# Reading a nanobody interface on 3-oxoacyl-ACP reductase

The target is 3-oxoacyl-ACP reductase from Actinomycetes: MRTRTPHHYLVNNAGNSAQTPLGSTSVETVDALFAVHFKGVFFLTQALAPVLTDGGAIVNLSSGLARFAGDGWSVYGAMKGAIDVLSRYLAKELGPRGIRVNSVAPGPIATDFGGGTMRDNEQARSHMAAQAALGRVGEPDDIGPLIATMLSDRTHWITGQRVEASGGTLL

The starting binder is a 116-residue nanobody: QVQLVESGGGLVRTGGSLRLSCAASGSIGRILAWKWYRQAPGLQREWIATIIPGNPNFYASSVEGRFTGSRENEETVYLYLNNLEPEDTAVYYCEVLLLEDGETYWGQGTQVTVSS

Predicted complex (target, then binder):
């Protein structure tokens, strides 16, 4: 049951992904990943904070790649780890207004991420499924309801936390 | 450099409607958020709406239910003003937050005048 308007919101991560192999990664690629996945999150939150109702909630999108190392994903993983840290700091700053801030870290999901590999490459998908305790890669429906729940009053005592939803990938 | 142009203002009678637009040009950067403000003569600027892609719109209580924001594309947003009252008379401004520098930019404003 909601006790507030539906204006609690998800900070999007709509930027493109890019691999960053050591030795061949450009400054432009790193700057773009930083801008989209960290700087944008910070400044969007700063712009929204004055208009959020007290008792609201924020969910920032992190990634399982902040916890497990994927080949070629160093900068992306680092930026998502920074989002986990940022979420804790913002939870502390916004706590006096009753605003909760958490990060949700999806594991491999069958989407367009990474060029659609988890969606379109059956061999890659089967490999990652074998790495998950629950035996499969995720679908968008595995993440959306979690985000909605984290934004709702049903999680009112949870703030400053990273919640990984990966089916137990690479434990 | 980003330029913002608000338009669509004008003179309307009480109960009338207007559609304001805010168009960004000159910059290719990503706009993270649009905000609408208004300022009546001698008063402080008042926040009235915020439009963020992927989120529901946010409205001040003074205009909720009467004003509606929408995003046309990555560079243009609208604000529909309905059931206008003389107290809505003001210059209406659009503000954008740019990703690239984390800074906000303002337009010149568009005058809305509501006659009784």
């Amino acid at each position: 049951m909601r006790t507030r308007t539906p204006h609690h919101y998800l900070v999007n991560n709509a930027g493109n992904s890019a691999q960053t192999p050591l030795g061949s990664t450009s400054v432009e690629t790193v700057d773009a990943l930083f801008a989209v996945h960290f700087k944008g999150v910070f400044f969007l939150t700063q712009a929204l904070a004055p208009v959020l109702t007290d008792g609201g909630a924020i969910v920032n999108l992190s990634s399982g790649l902040a916890r497990f190392a994927g080949d070629g994903w160093s900068v992306y993983g680092a930026m998502k780890g920074a989002i986990d840290v940022l979420s804790r700091y913002l939870a502390k700053e916004l706590g006096p207004r009753g605003i909760r801030v958490n990060s949700v870290a999806p594991g491999p999901i069958a989407t367009d991420f990474g060029g659609g590999t988890m969606r379109d490459n059956e061999q890659a998908r089967s490999h990652m499924a074998a790495q998950a305790a629950l035996g499969r890669v995720g679908e968008p429906d595995d993440i959306g309801p979690l985000i909605a729940t984290m934004l709702s009053d049903r999680t009112h005592w949870i703030t400053g936390q990273r919640v990984e939803a990966s089916g137990g990938t690479l434990l | 450099q980003v330029q913002l142009v608000e338009s669509g203002g004008g003179l309307v009678r009480t109960g009338g409607s207007l559609r304001l637009s805010c168009a960004a040009s000159g910059s290719i950067g990503r706009i993270l958020a649009w905000k609408w403000y208004r300022q009546a003569p001698g008063l402080q600027r008042e926040w009235i709406a915020t439009i963020i892609p992927g989120n529901p719109n946010f409205y001040a209580s003074s205009v909720e239910g009467r004003f509606t924001g929408s995003r046309e594309n990555e560079e243009t947003v609208y604000l529909y003003l309905n059931n206008l009252e003389p107290e809505d008379t003001a210059v209406y401004y659009c503000e954008v937050l740019l990703l690239e520098d984390g800074e906000t930019y303002w337009g010149q404003g568009t005058q809305v005048t509501v006659s009784s």

The site combines helical target residues (A35, V36, K39, G40, F43, L44, A47, L48, V51) with strand residues L10 and V11 and loop residues H7, H8, Y9, N16 and L52. Numbering is sequential along each chain and follows no antibody scheme.

All structures and binding outcomes here come from computation, not measurement. Each variant is compared with the baseline, the best design up to that point.

## N55->T

The binder's N55, in CDR2, lies against target Y9 and hydrogen-bonds to the backbone of L10. Does N55->T make the predicted association less stable?

Yes, it does. The variant has no reliable modelled pose, but threonine's shorter, branched side chain may be unable to reach that backbone.

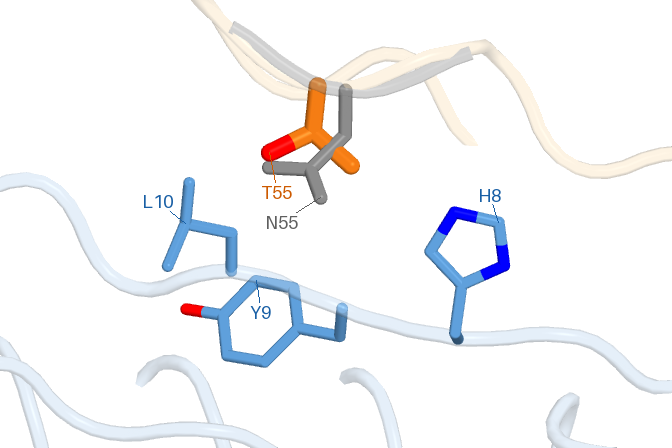
N55->T near target H8, Y9 and L10, with the old side chain gray, the new one orange and target residues blue. Dashes in these pictures mark polar contacts in a single prediction; the discussion ignores those that don't recur across predictions.

## N57->S/F58->K

In CDR2, N57 makes no lasting contact, while F58 rests on target H7, Y9 and L48. Does this variant gain or lose predicted affinity?

It loses affinity, and its placement is uncertain. A charged lysine may suit this partly hydrophobic patch poorly, though the serine could also contribute.

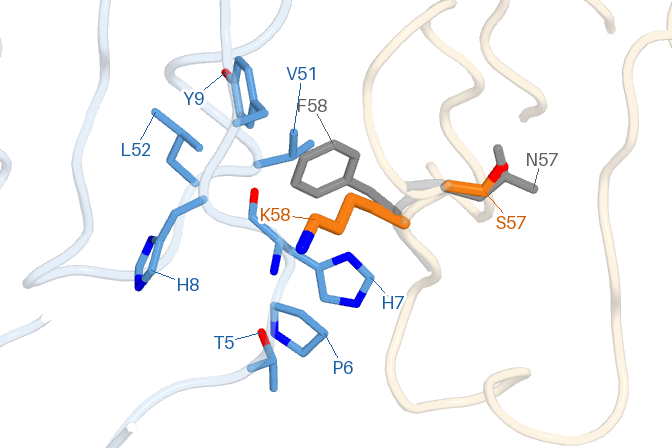
N57->S/F58->K laid onto the earlier design's pose, near target H7, H8, Y9, V51 and L52.

## K35->I/G102->F

The binder's K35, in CDR1, hydrogen-bonds to the backbone of target A47, and G102 in CDR3 grazes target F43. Is K35->I/G102->F expected to enhance or reduce affinity?

It is expected to reduce it greatly, and no dependable pose emerges. Isoleucine cannot make lysine's side-chain hydrogen bond, and phenylalanine may crowd the helix or distort CDR3. Either could be responsible.

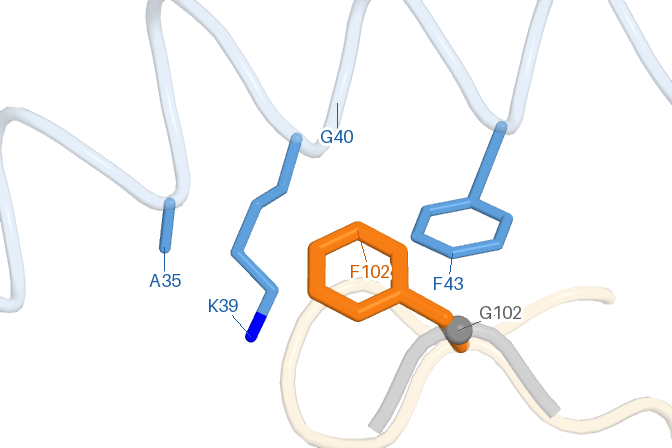
G102->F near target A35, K39, G40 and F43.

## L32->A

L32 in CDR1 sits against target G40. With alanine here, is predicted binding increased, decreased or unchanged?

It is sharply decreased, with no trustworthy pose. Glycine leaves a hollow on a helix surface, which leucine probably fills and alanine is too small to reach.

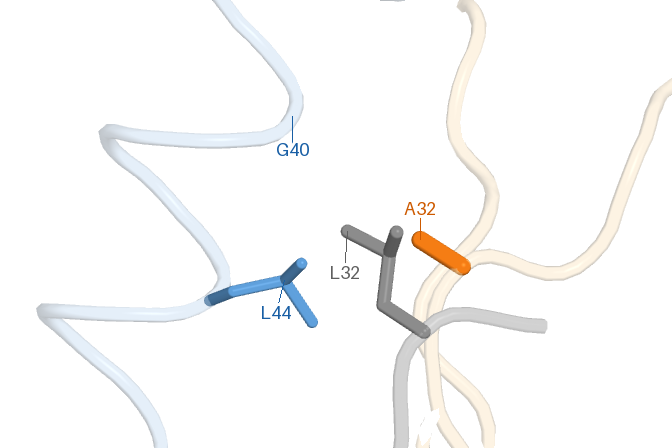
L32->A near target G40 and L44.

## F58->P

This time F58, the binder's contact with target H7, Y9 and L48, changes alone. Does F58->P destabilize the modelled complex?

No, stability is about the same, and the baseline stays. Proline touches target H8 instead, while the binder's L99 loses contact with target V36. An aromatic ring appears dispensable at 58.

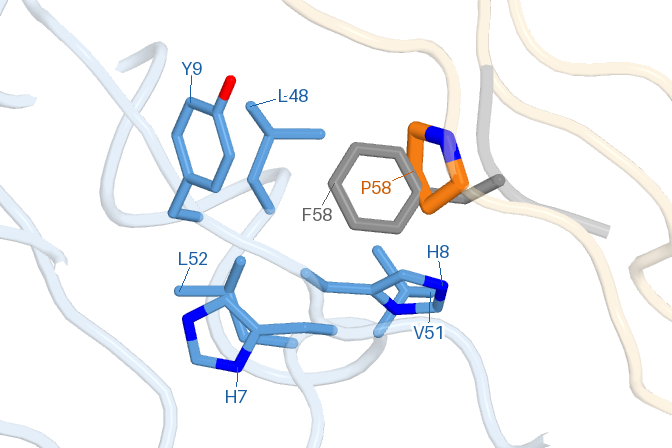
F58->P near target H7, H8, Y9, L48, V51 and L52.

## L97->F

L97 in CDR3 nestles against target F43 and L44. Would phenylalanine gain or lose affinity in the prediction?

It loses affinity, and the binder cannot be placed with confidence. Both side chains are hydrophobic, so shape is the likely problem: a broad, rigid ring may not fit where leucine does.

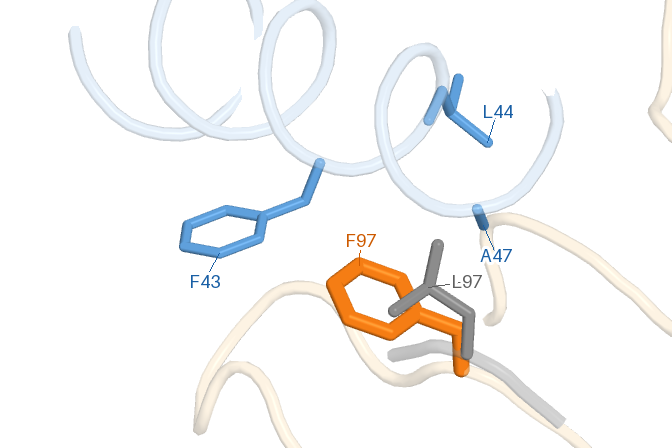
L97->F near target F43, L44 and A47.

## T50->K/F58->L

In CDR2, T50 only brushes target L48 and V51, while F58 contacts target H7, Y9 and L48. Should we expect T50->K/F58->L to enhance or reduce affinity?

The expectation is a reduction, with the pose unresolved. Lysine beside two hydrophobic residues is a plausible cause, but its effect cannot be separated from the leucine's.

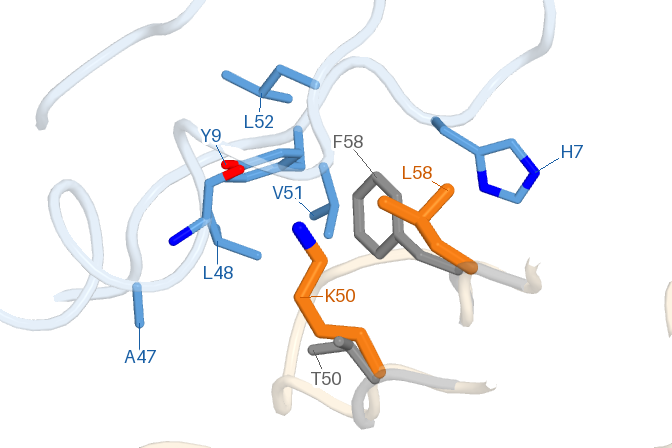
T50->K/F58->L laid onto the earlier design's pose, near target H7, Y9, A47, L48, V51 and L52.

## L99->R/E100->N

L99 in CDR3 covers target A35, V36 and K39, and both it and E100 make backbone hydrogen bonds to K39. Does computed binding rise, fall or hold with L99->R/E100->N?

It falls steeply, leaving no convincing pose. Arginine would bring positive charge to a nonpolar patch beside a lysine, although the asparagine may share the blame.

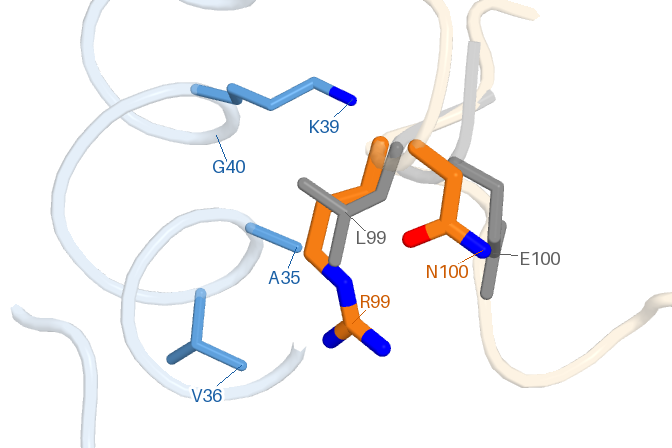
L99->R/E100->N near target A35, V36, K39 and G40.

## T50->V/E100->R

The binder's T50 lightly touches target L48 and V51, and E100 bonds through its backbone to target K39. Does T50->V/E100->R make the predicted association less stable?

No, it becomes much more stable, and this variant is the new baseline. V50 settles against target V51, and R100 keeps the backbone bond. Replacing threonine's hydroxyl with a methyl plausibly suits the hydrophobic surface, but this pair alone cannot assign the credit.

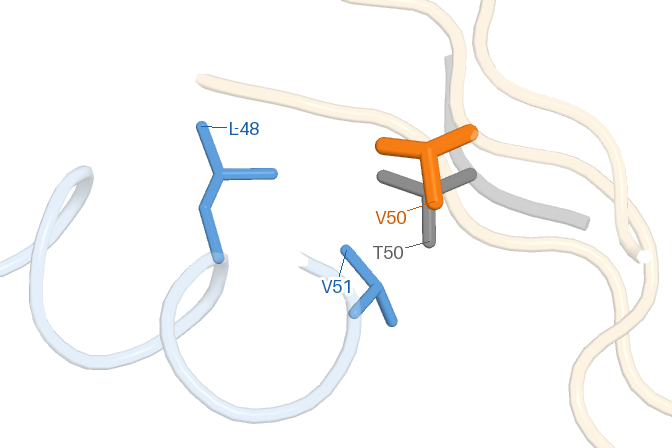
T50->V near target L48 and V51.

## L99->E

The binder's L99 still spans target A35, V36 and K39, with a backbone bond to K39. Is affinity predicted to be gained or lost with glutamate?

It is lost. E99 retains only the contact with target A35, and the hydrogen bond disappears. Opposite charges might seem a good match, but nonpolar coverage apparently matters more here.

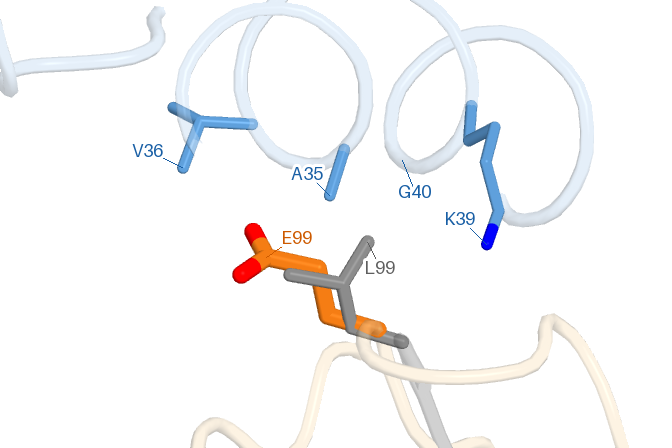
L99->E near target A35, V36, K39 and G40.

## R100->L

The binder's R100 meets target K39 through a backbone hydrogen bond. Is R100->L expected to be affinity-enhancing or affinity-reducing?

It is expected to be reducing. L100 keeps the same bond, so the contacts do not explain the loss. Perhaps this position prefers a side chain that is comfortable in water.

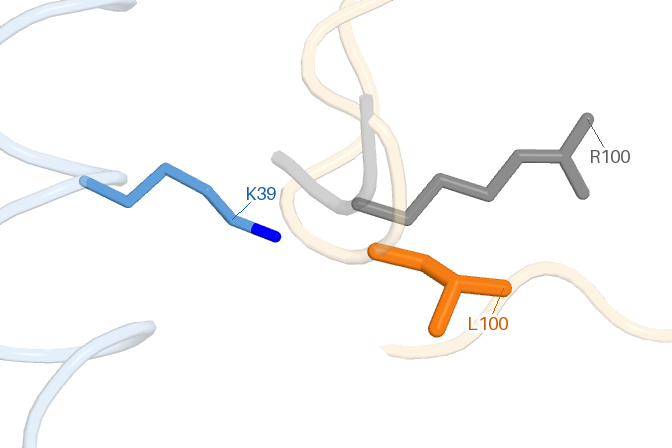
R100->L near target K39.

## F58->M

In the current baseline, the binder's F58 touches target H8, L48, V51 and L52. Does methionine increase predicted binding, decrease it or leave it unchanged?

It increases it, and F58->M joins the baseline. M58 contacts target H8 and L48. Elsewhere, the binder's P56 now meets target Y9, and framework E64 both touches and hydrogen-bonds to target H7. A flexible side chain may let this region settle closer to the target loop.

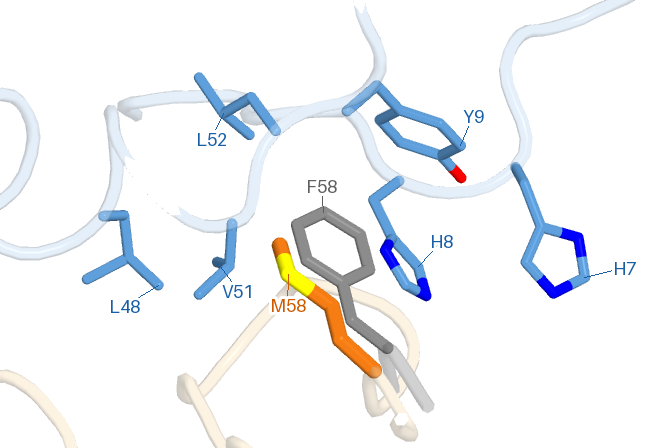
F58->M near target H7, H8, Y9, L48, V51 and L52.

## I52->V

I52 in CDR2 leans on target L44 and L48. Does shortening it to valine destabilize the modelled association?

No, the association becomes more stable, and I52->V is carried forward. V52 keeps both contacts, and the binder's M58 now reaches target L52. Removing one carbon may allow a snugger fit.

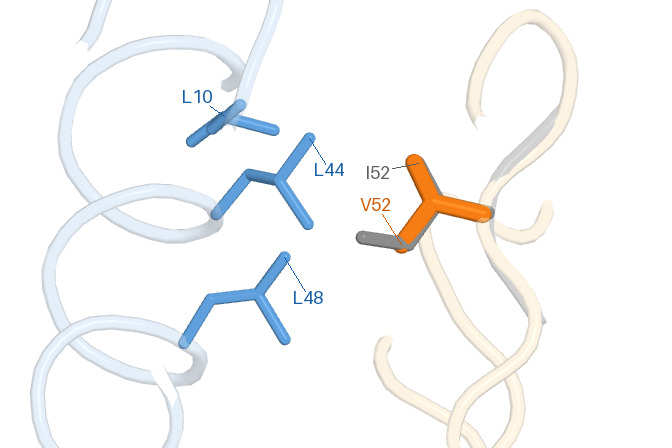
I52->V near target L10, L44 and L48.

## R100->E

This mutation restores the starting residue at binder position 100, where arginine bonds through its backbone to target K39. Does the variant gain or lose computed affinity?

Neither: affinity is roughly conserved, and R100 stays. E100 makes the same bond, so the sign of the charge seems unimportant. This suggests that T50->V drove the earlier large gain, although the baseline has since changed.

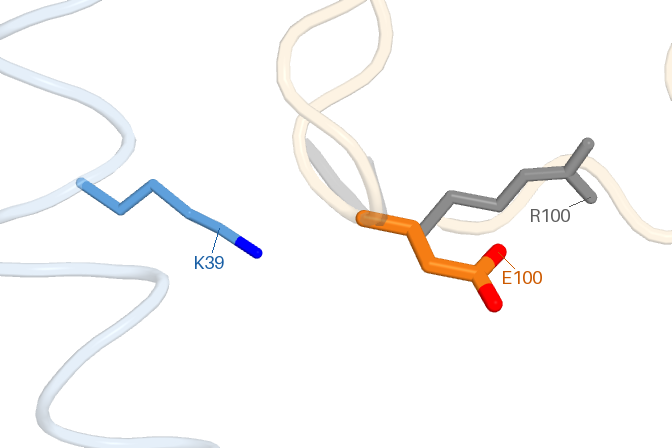
R100->E near target K39.

## R100->Y

Tyrosine now replaces the binder's R100, whose one contact is the backbone bond to target K39. Is it expected to enhance or reduce affinity?

It is expected to reduce it. Y100 keeps that bond and adds contact with target A35, but the binder's L99 loses its own bond to K39. The ring may shift the loop, and like leucine it is less water-friendly than arginine or glutamate.

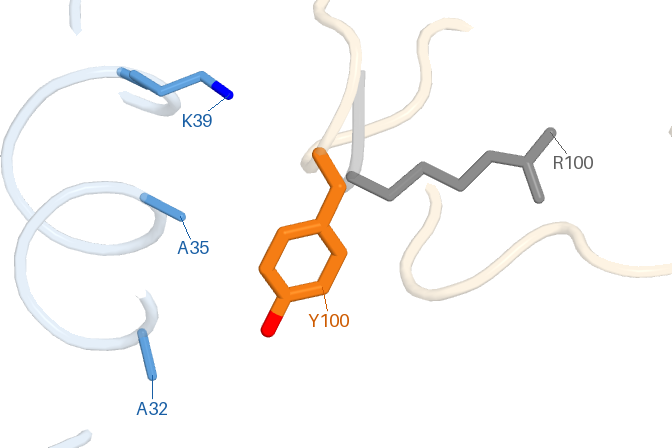
R100->Y near target A32, A35 and K39.

## V50->I

In this baseline, the binder's V50 makes only light contact with target L48 and V51. Is predicted binding increased, decreased or unchanged by V50->I?

It is essentially unchanged, so V50 stays. I50 presses on both residues, but the binder's M58 loses contact with target L52. The gain and loss may cancel.

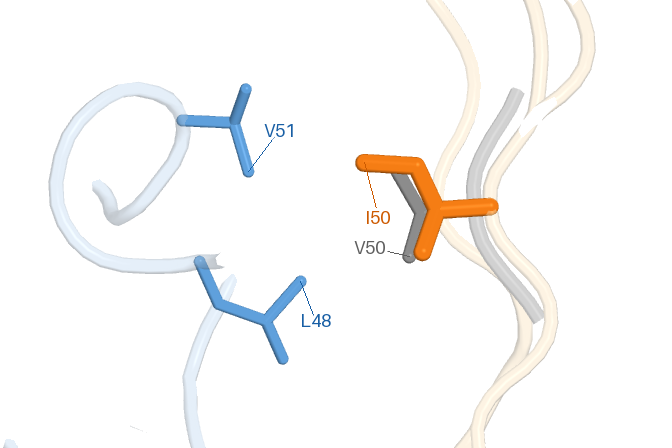
V50->I near target L48 and V51.

## The resulting design

The best design carries T50->V/I52->V/F58->M/E100->R: QVQLVESGGGLVRTGGSLRLSCAASGSIGRILAWKWYRQAPGLQREWIAVIVPGNPNMYASSVEGRFTGSRENEETVYLYLNNLEPEDTAVYYCEVLLLRDGETYWGQGTQVTVSS

It is predicted to bind far better than the starting nanobody, and its interface is modelled with confidence.

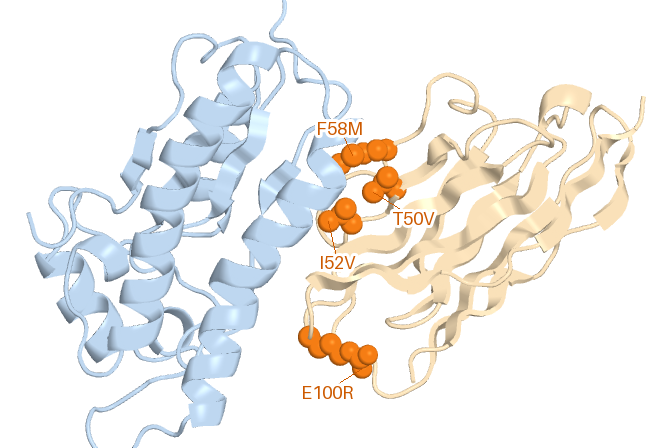
The whole final complex, with the target pale blue, the binder pale orange and side chains that differ from the start as orange spheres.

## What this target wants

The predictions favor aliphatic side chains of well-matched size against the helical surface: binder L32 over target G40, L97 on target L44, L99 on target A35 and V36, and V52 on target L44 and L48. Binder position 50 accepts valine or isoleucine near target V51, and framework W47 contacts target H8 and V51.

At the target's loops, they favor flexible methionine at binder position 58, touching target H8 and L52, with binder P56 on target Y9. Hydrogen bonds surround this packing. Binder K35 reaches the backbone of target A47, and N55 now reaches that of target V11. Binder E64 bonds to target H7, the backbone of Y59 to target H8, and the backbones of L99 and R100 to target K39. Position 100 does best with a charged side chain of either sign.

The predictions disfavor alanine at binder position 32, threonine at 55, phenylalanine at 97, glutamate at 99, and leucine or tyrosine at 100. Lysine at 50 or 58, arginine at 99, isoleucine at 35 and phenylalanine at 102 are also suspect, though each appears only alongside another mutation.